The target is a DUF503 domain-containing protein from Chloroflexota.

Target sequence: MVVSVCKIEILLYSRSLKEKRRVIKSLLAQIRSRKNVSAAEVGLQDKFDFSIVGLSSVSDNRKVSESIIDQTIRVIENSKFEFEIIKIEREVALGI

Starting antibody Fv, with each chain numbered sequentially (H: heavy, L: light; unprefixed residues are the target's): VH: DVQLKQSGPGLVQPSQSLSITCTVSGFSVSKQVVHWVRQSPGKGLEWLGVILSYGSTNYNAAFISRLTISKDNSKSQVFFKMNSLQANDTGIYYCGRNADRAGIGYWGQGTSVTVSS VL: DIQMTQTTSSLSASLGDRVTISCRASQDVYRILNWYQQKPDGTVKLLIYYISNLASGVPSRFSGSGSGTDYSLTISNLEQEDIATYFCQQYQNGTFTFGGGTKLEIK

The two are predicted to dock like this:
């Protein structure tokens, strides 16, 4: 079993948690519409101007799980620009 | 190539309004954000606000009562209007597009504005 | 709001020198500490983003460093074209804040 994980830090131009929630909800919906990827906000929930979004993909094949994460990152990059990506961190968990 | 070209008056009388048009090329204002920044002798660089891809705006709190940023996607133009200018509003006003990472990656040439006393 | 202070408003240095420009924040900066170059003709460009990353097309003689409240921009081999004013900038709490600028001149 192979699990690819990704952590994406983003900057938002929102002025409130309500505005942030709208942007994050839209982003998560776009990610969750894809097969074999899980997503959630995993950090900075109390900040209105930043967020950390976590992604994971499980597969029996490392190339497949990494490809799903790559494609998801491209979807995020091509989405509407109410946020900017600050940092992307990735890992692959092997051996279960 | 990304370009931002600015137009607008250089001399403004006190209490009047400033209007600047930022005409862009090499990107779509429907997909990128545009910032406004000014430079004054007394305050250096000040961020004034941003218009987002969908047309929402965030303003610096010090300017929110007199500042309006808008755009026309079909004309590739962003509009800056600030009311009730005073002498301390004299400076150079810039529009700028976001970088692919946080920051203002592409800057217009600047519009020099003098508020005569 | 976070205040950004560049205590040195003007620097003079010779061609080939190593120059360091300082920027101090009133509280810790989160992720976003950028540097901009403004040429004498008013042209502005982004030099450094996220503390230490070179923006596209910026010569490798420029570098950024720092953490917490203390940050710096270094020019390792000063050239004539580096005559400019340099600004630090942070983003937090929905607001961009700039330092007061450091004007760099060649002796």
């Amino acid at each position: 079993m192979v699990v690819s994980v990704c952590k994406i830090e983003i900057l938002l131009y929102s002025r409130s948690l309500k505005e942030k929630r709208r942007v994050i909800k839209s982003l998560l919906a776009q990610i969750r519409s894809r097969k074999n990827v899980s997503a959630a906000e995993v950090g900075l929930q109390d900040k209105f101007d930043f967020s950390i979004v976590g992604l994971s993909s499980v597969s029996d094949n490392r190339k497949v799980s990494e490809s799903i994460i790559d494609q998801t990152i491209r979807v995020i990059e091509n989405s509407k620009f109410e946020f900017e990506i600050i940092k992307i961190e990735r890992e692959v968990a092997l051996g279960i | 190539d990304v370009q931002l070209k600015q137009s607008g008056p250089g001399l403004v009388q006190p209490s009047q309004s400033l209007s600047i048009t930022c005409t862009v090329s090499g990107f779509s204002v429907s997909k990128q954000v545009v910032h406004w920044v000014r430079q004054s002798p007394g305050k250096g660089l000040e961020w004034l606000g941003v218009i987002l891809s969908y047309g929402s705006t965030n303003y610096n709190a010090a300017f929110i009562s007199r500042l309006t940023i808008s755009k026309d996607n079909s004309k590739s133009q962003v509009f800056f209007k600030m009311n009730s200018l005073q002498a301390n509003d004299t400076g150079i006003y810039y529009c700028g597009r976001n970088a692919d990472r946080a920051g203002i990656g592409y800057w217009g040439q600047g519009t020099s504005v003098t508020v005569s006393s | 709001d976070i205040q950004m202070t560049q205590t040195t408003s003007s620097l003079s240095a010779s061609l080939g020198d190593r120059v360091t420009i300082s920027c101090r924040a009133s509280q810790d900066v989160y992720r976003i500490l950028n540097w901009y170059q403004q040429k004498p003709d008013g042209t502005v460009k982004l030099l450094i983003y996220y503390i230490s990353n070179l923006a596209s097309g910026v010569p490798s003689r420029f570098s950024g460093s720092g953490s917490g409240t203390d940050y710096s921009l270094t020019i390792s081999n000063l050239e004539q074209e580096d005559i400019a004013t340099y600004f630090c900038q942070q983003y937090q709490n929905g607001t961009f804040t700039f330092g007061g600028g450091t004007k760099l001149e060649i002796k």

All structures and effects here come from a model, so they are plausible but untested predictions.

Trial 1 makes the swaps H:N98D and L:Y30N. In CDR-H3, H:N98 hydrogen-bonds to E84; in CDR-L1, L:Y30 hydrogen-bonds to E9 and rests against L44 and F50. Predicted affinity falls far below that of the parent, the best design so far. No reliable pose emerges. An acid facing E84 and the loss of an aromatic ring could both contribute.

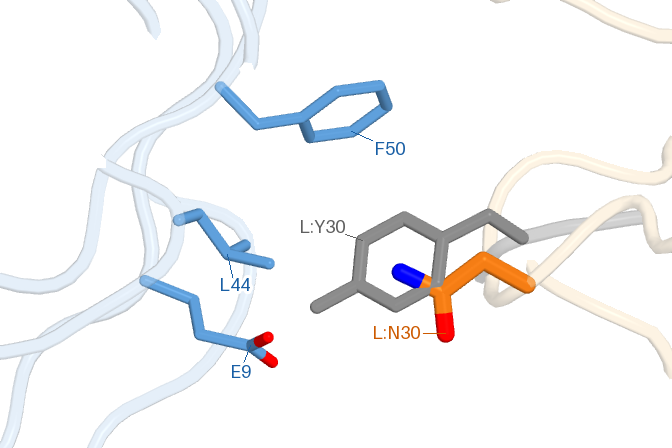
L:Y30N beside E9, L44 and F50, with the old side chain gray, the new one orange and target residues blue. Each close-up shows one of several predicted models, with close polar atoms joined by dashes; the text counts only contacts that most of the models share.

Trial 2 pairs H:L52W with H:R101H. The CDR-H2 leucine lies against Y13, while the CDR-H3 arginine only grazes E84, I85 and I86. The modelled verdict is destabilizing for binding. The tryptophan still meets Y13 and the histidine brushes only E84. Extra bulk or lost positive charge may matter, but the contacts leave the cause unclear.

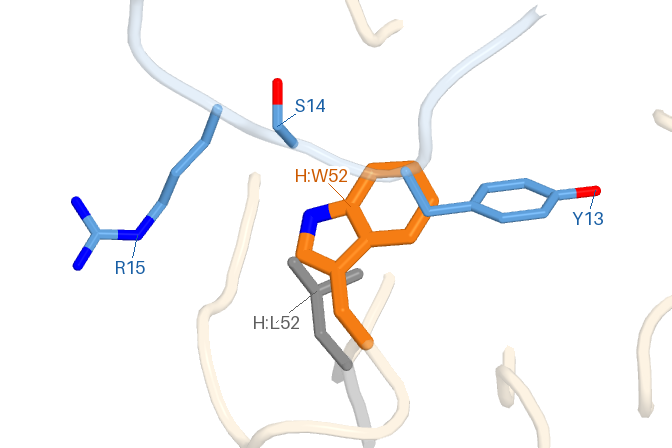
H:L52W near Y13, S14 and R15, with the old binder laid onto the new pose.

Trial 3 tries H:N58G and L:R31N. H:N58, in CDR-H2, hydrogen-bonds to R15 and the Y13 backbone; L:R31, in CDR-L1, forms a salt bridge with E9 but sits near positive K87. The complex is predicted to be weaker than the parent's. Its pose is uncertain, plausibly because glycine has no side chain to bond with and asparagine cannot supply the salt bridge.

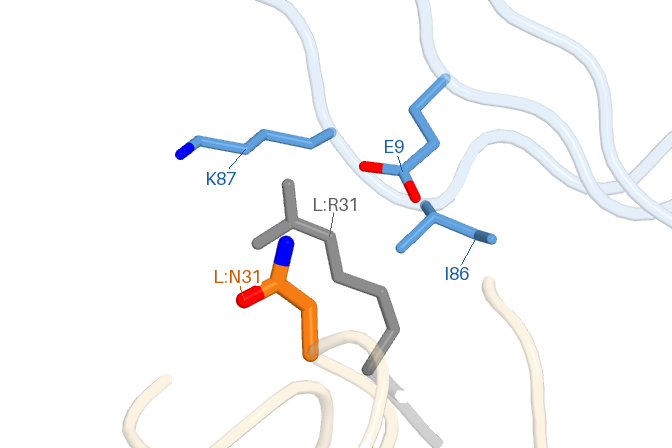
L:R31N with E9, I86 and K87.

Trial 4 introduces H:H35K and H:N58R. The CDR-H1 histidine touches Y13, and the asparagine holds R15 and the Y13 backbone. There is reason to expect stronger binding, so this becomes the parent. H:K35 forms a salt bridge with E84. H:R58 keeps the Y13 backbone bond, lies along Y13 and R15, and pairs with E19. The new charge pairs probably outweigh repulsion from R15, though neither swap is tested alone.

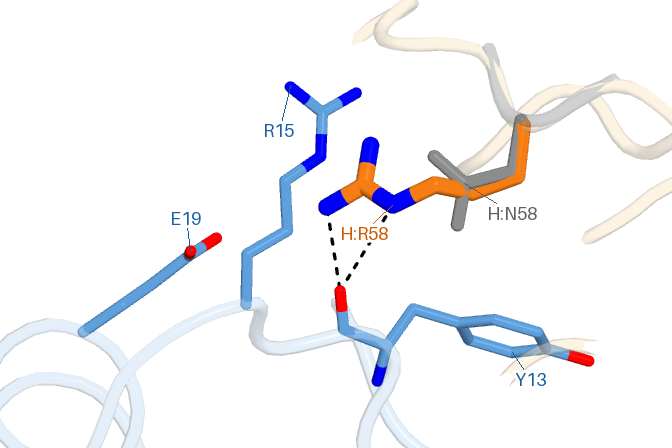
H:N58R among Y13, R15 and E19, with the old binder laid onto the new pose.

Trial 5 changes CDR-L3 with L:Y91R and L:N93D. The tyrosine covers L11 and F50 and hydrogen-bonds to D49, which the asparagine only skims. Computed affinity worsens. L:R91 gains a salt bridge with D49 but gives up F50, and L:D93, despite a backbone hydrogen bond to D49, puts acid beside acid. The salt bridge seems poor compensation.

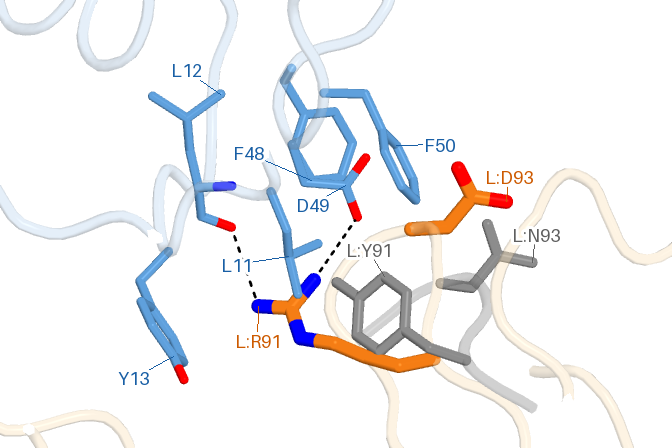
L:Y91R and L:N93D with L11, L12, Y13, F48, D49 and F50.

Trial 6 combines H:D100G and L:I32L. The CDR-H3 aspartate has slight contact with I85, and the CDR-L1 isoleucine sits against F50 and I86. The model finds the pair strongly destabilizing for binding. The antibody adopts a different pose, with L:L32 against I88 and H:G100 grazing E84. Glycine may loosen CDR-H3, although the contacts cannot establish that.

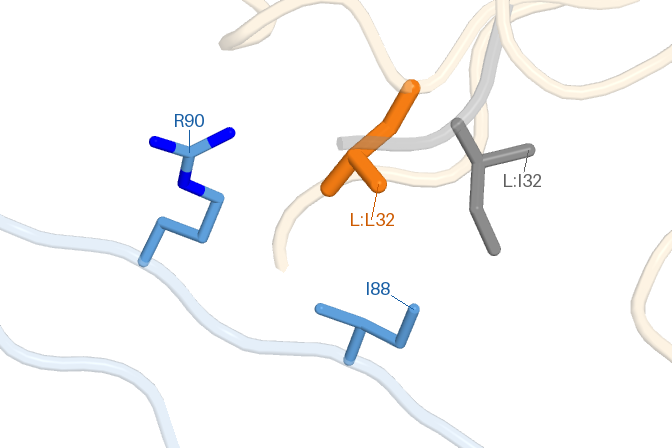
L:I32L near I88 and R90, with the old binder laid onto the new pose.

Trial 7 tests H:S53G and L:R31I. The CDR-H2 serine hydrogen-bonds to the F81 backbone; the arginine pairs with E9 and leans on L44 and F50. This variant is predicted to bind less tightly than the parent. The glycine hardly reaches F81 and the isoleucine turns to I86. Losing both polar links is a likely cost, and H:A102 also loses its backbone bond to I85.

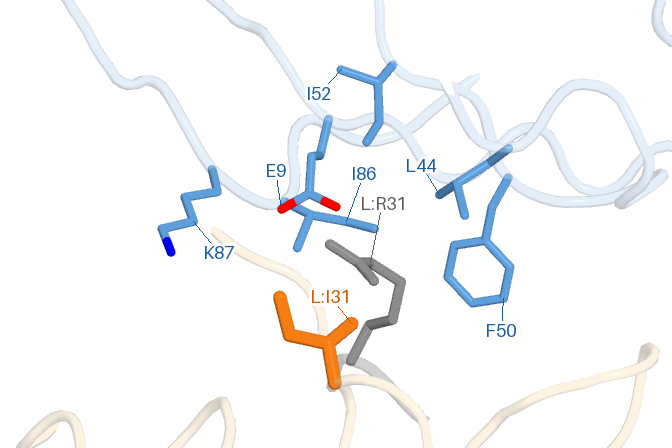
L:R31I with E9, L44, F50, I52, I86 and K87.

Trial 8 makes H:S56A and H:T57S in CDR-H2. The serine just brushes E82, and the threonine bonds to R15 through its own backbone. Binding is expected to be about the same, and the parent stays. Neither replacement keeps a steady contact, suggesting that these positions contribute little in this parent.

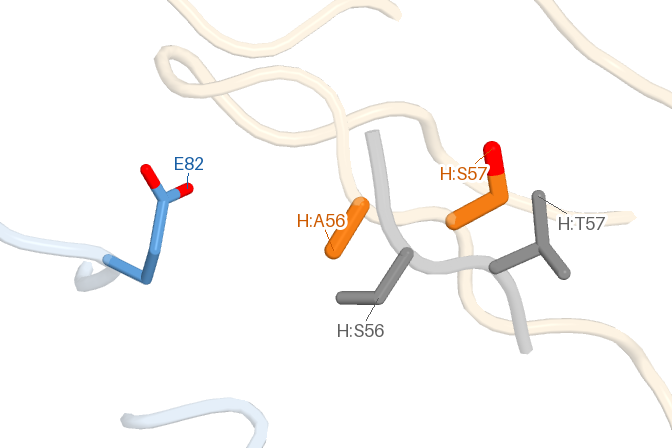
H:S56A and H:T57S near E82.

Trial 9 pairs H:S56R with L:Y91R, replacing the serine near E82 and the tyrosine that meets L11, F50 and D49. Predicted affinity drops. H:R56 lands near the like charge of R22. L:R91 now touches L11 and Y13 and pairs with E84, but again misses F50. Repulsion and the missing ring are both plausible costs.

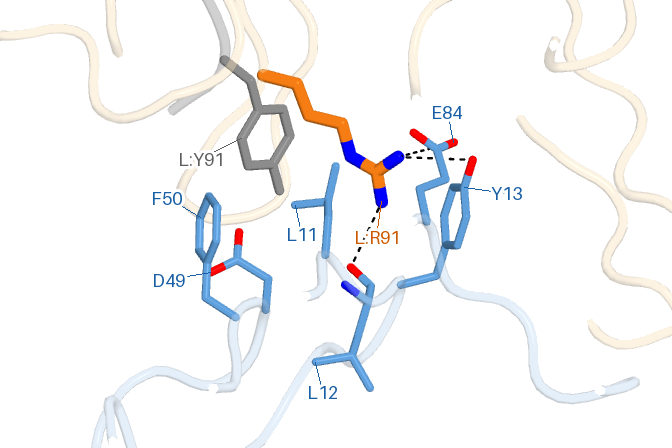
L:Y91R with L11, L12, Y13, D49, F50 and E84.

Trial 10 tries H:Y54H and L:Y91E. The CDR-H2 tyrosine rests on E82 and bonds to it through its backbone; L:Y91 spans L11, F50 and D49. The computed effect on binding is unfavorable. H:H54 still touches and hydrogen-bonds to E82, while L:E91 keeps only L11. An acid is probably a poor match for a hydrophobic patch bordered by D49 and E84.

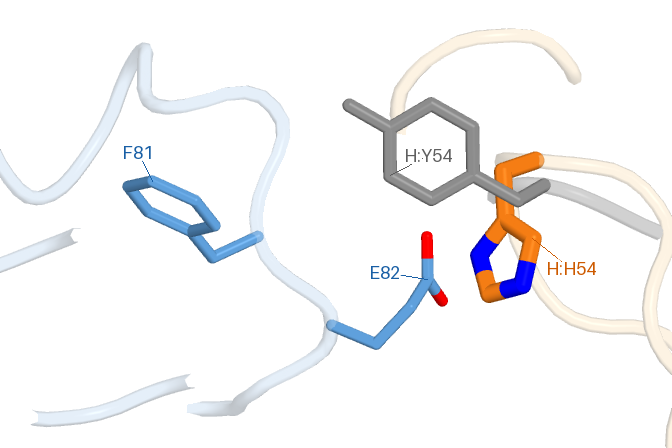
H:Y54H beside F81 and E82.

Trial 11 brings H:L52R and H:R58K. The leucine contacts Y13 and E82, and the arginine links Y13, R15 and E19. The modelled complex is far weaker than the parent's, and no pose is dependable. A charge may suit the spot against Y13 badly, and lysine lacks the flat, multiply bonding tip of arginine.

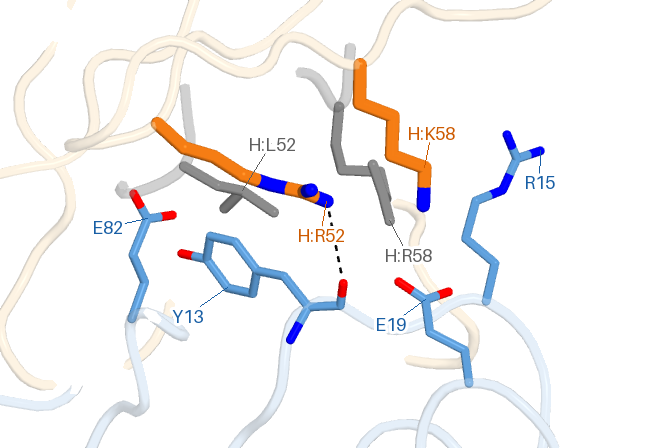
H:R58K and H:L52R with Y13, R15, E19 and E82.

Trial 12 combines H:G103I and L:Y30H. The CDR-H3 glycine makes glancing contact with E84, and the tyrosine lies against K47 and F50. We can expect weaker binding. H:I103 reaches L11 and L:H30 touches L44 and F50, but H:A102 loses its hold on I85 and I86. A branched side chain may displace CDR-H3 from that strand.

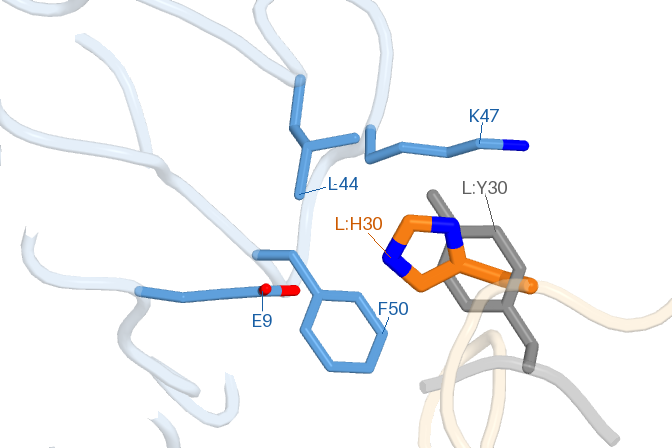
L:Y30H with E9, L44, K47 and F50.

Trial 13 takes H:G103I with L:Y49R. The glycine sits at the edge of E84, and the framework tyrosine scarcely meets I86. Predicted affinity worsens sharply, with no trustworthy pose to inspect. Both H:G103I variants lose ground, which fits a need for glycine there, but each carries a second swap.

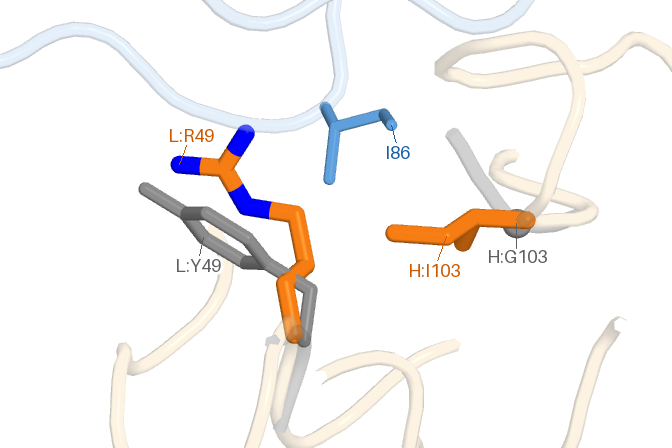
H:G103I and L:Y49R near I86, with the variant laid onto the earlier design's pose.

Trial 14 makes L:R31Y and L:Y91F. The arginine pairs with E9 and touches L44 and F50; the tyrosine covers L11 and F50 and bonds to D49. The model judges this destabilizing for binding. L:F91 nestles among L11, Y13, D49 and F50. L:Y31 keeps L44 and F50 but offers E9 only a hydrogen bond, and H:R101 leaves I85, I86 and I88. Every replacement of L:R31 sacrifices the salt bridge, making that a likely cost.

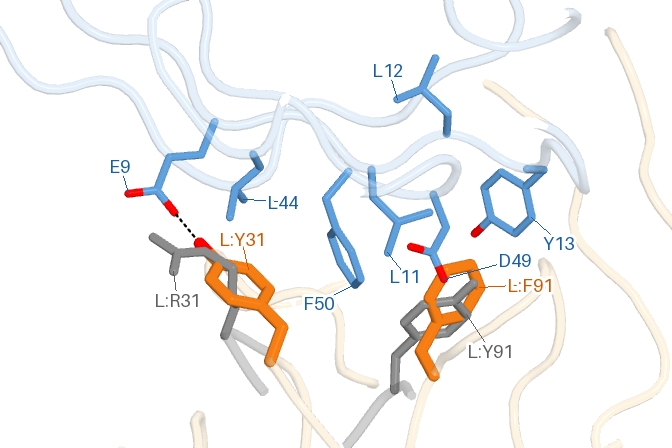
L:Y91F and L:R31Y with E9, L11, L12, Y13, L44, D49 and F50.

Trial 15 tests H:V50A and H:L52F in CDR-H2. Both old residues press against Y13, and the leucine also meets E82. The complex is predicted to hold less tightly than the parent's. Phenylalanine keeps the leucine's partners, but alanine has no lasting contact. Shrinking one side chain and enlarging its neighbor may spoil the fit around Y13.

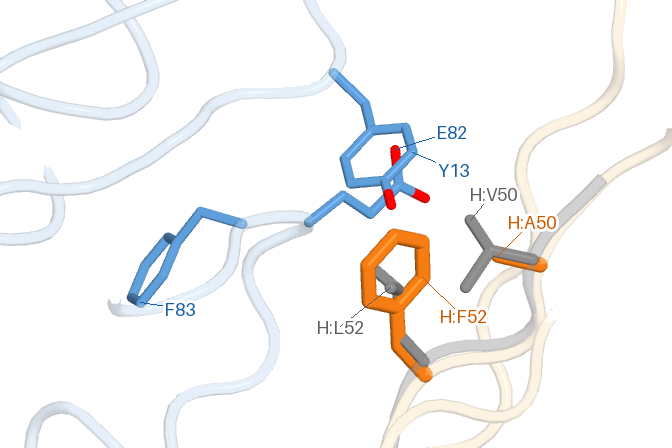
H:L52F and H:V50A with Y13, E82 and F83, the old binder laid onto the new pose.

Trial 16 pairs H:V29Y with L:I32L. The CDR-H1 valine has no steady target contact, and the isoleucine touches F50 and I86. Binding is expected to strengthen, and both swaps pass into the new parent. L:L32 keeps the same partners, while H:Y29 reaches E77. Nearby H:K31 gains contact with E77 and hydrogen bonds to the S79 and F81 backbones. Better seating of CDR-H1 is a likely explanation. Leucine is evidently tolerated here, which casts suspicion on H:D100G in trial 6.

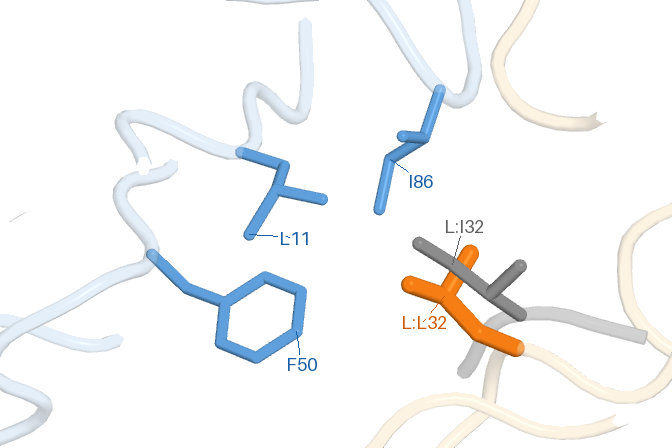
L:I32L with L11, F50 and I86.

Trial 17 tries H:Y54R and L:Y91F. H:Y54 lies along K80 and E82, bonding to E82 and the S79 backbone; L:Y91 meets L11, F50 and D49. Computed affinity improves, making this the parent. H:R54 keeps K80 and the backbone bond to E82, and L:F91 again touches L11, Y13, D49 and F50. Positive charge may suit the E82 neighborhood, though no salt bridge appears, and the ring seems able to do without its hydroxyl. The credit cannot be divided.

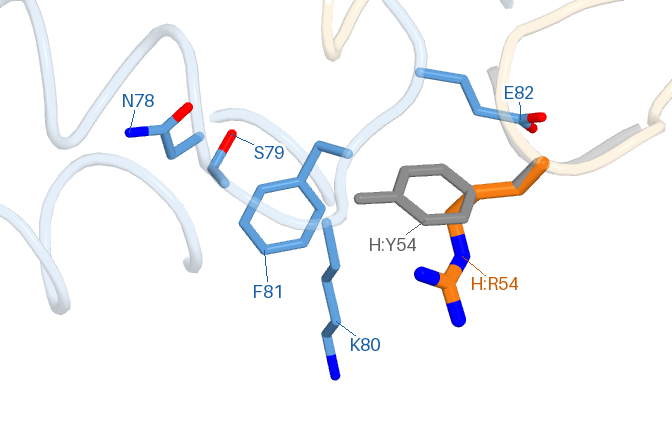
H:Y54R with N78, S79, K80, F81 and E82.

Trial 18 makes H:K31M and L:F91I. The lysine lies against E77 and F83 and hydrogen-bonds to S79 and the F81 backbone; the phenylalanine contacts L11, Y13, D49 and F50. The predicted result is strongly destabilizing for binding. Methionine loses steady contact, isoleucine retains only L11, and H:S30 lets go of E77 and N78. Weakening two separate patches probably explains the large drop.

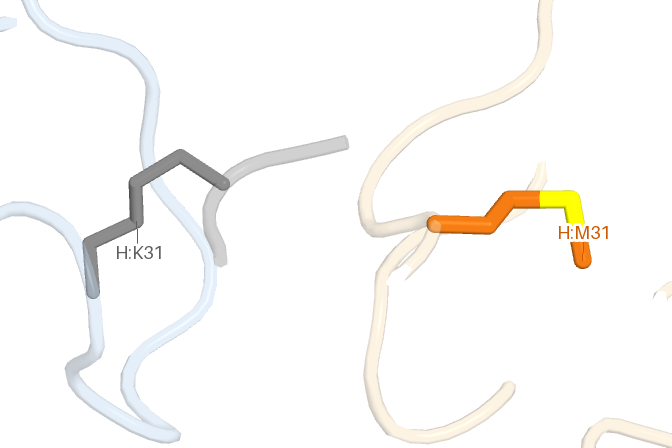
H:K31M with the old binder laid onto the new pose and no target residue near enough to draw.

The best design overall comes from trial 17 and carries H:V29Y, H:H35K, H:Y54R, H:N58R, L:I32L and L:Y91F. It is predicted to bind far better than the start, with a confidently modelled interface, although H:Y29 and L:L32 are not among its steady contacts.

Final sequence: VH: DVQLKQSGPGLVQPSQSLSITCTVSGFSYSKQVVKWVRQSPGKGLEWLGVILSRGSTRYNAAFISRLTISKDNSKSQVFFKMNSLQANDTGIYYCGRNADRAGIGYWGQGTSVTVSS VL: DIQMTQTTSSLSASLGDRVTISCRASQDVYRLLNWYQQKPDGTVKLLIYYISNLASGVPSRFSGSGSGTDYSLTISNLEQEDIATYFCQQFQNGTFTFGGGTKLEIK

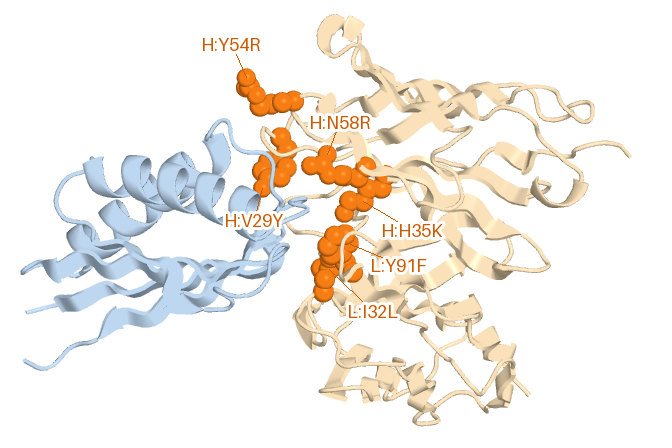
The final complex, with the target pale blue, the binder pale orange and side chains that differ from the start as orange spheres.

For this target, the predictions favor positive side chains facing its acids: H:K35 at E84, H:R58 at E19 and L:R31 at E9. They favor an aromatic ring at L:91 over L11, Y13 and F50, with medium-sized hydrophobic residues at H:50 and H:52 against Y13. The stretch from E77 to E82 suits hydrogen-bond donors, notably H:S30 and H:K31, with H:R54 alongside. CDR-H3 does best lying close to E84, I85 and I86, with H:N98 and the H:A102 backbone bonding to that strand.

Since the swaps come in pairs, the cautions are inferences. The predictions argue against acids near E84 or D49, arginine at H:56 near R22, nonaromatic residues at L:91, bulkier ones at H:52, and replacing H:D100 or H:G103 in ways that could reshape CDR-H3.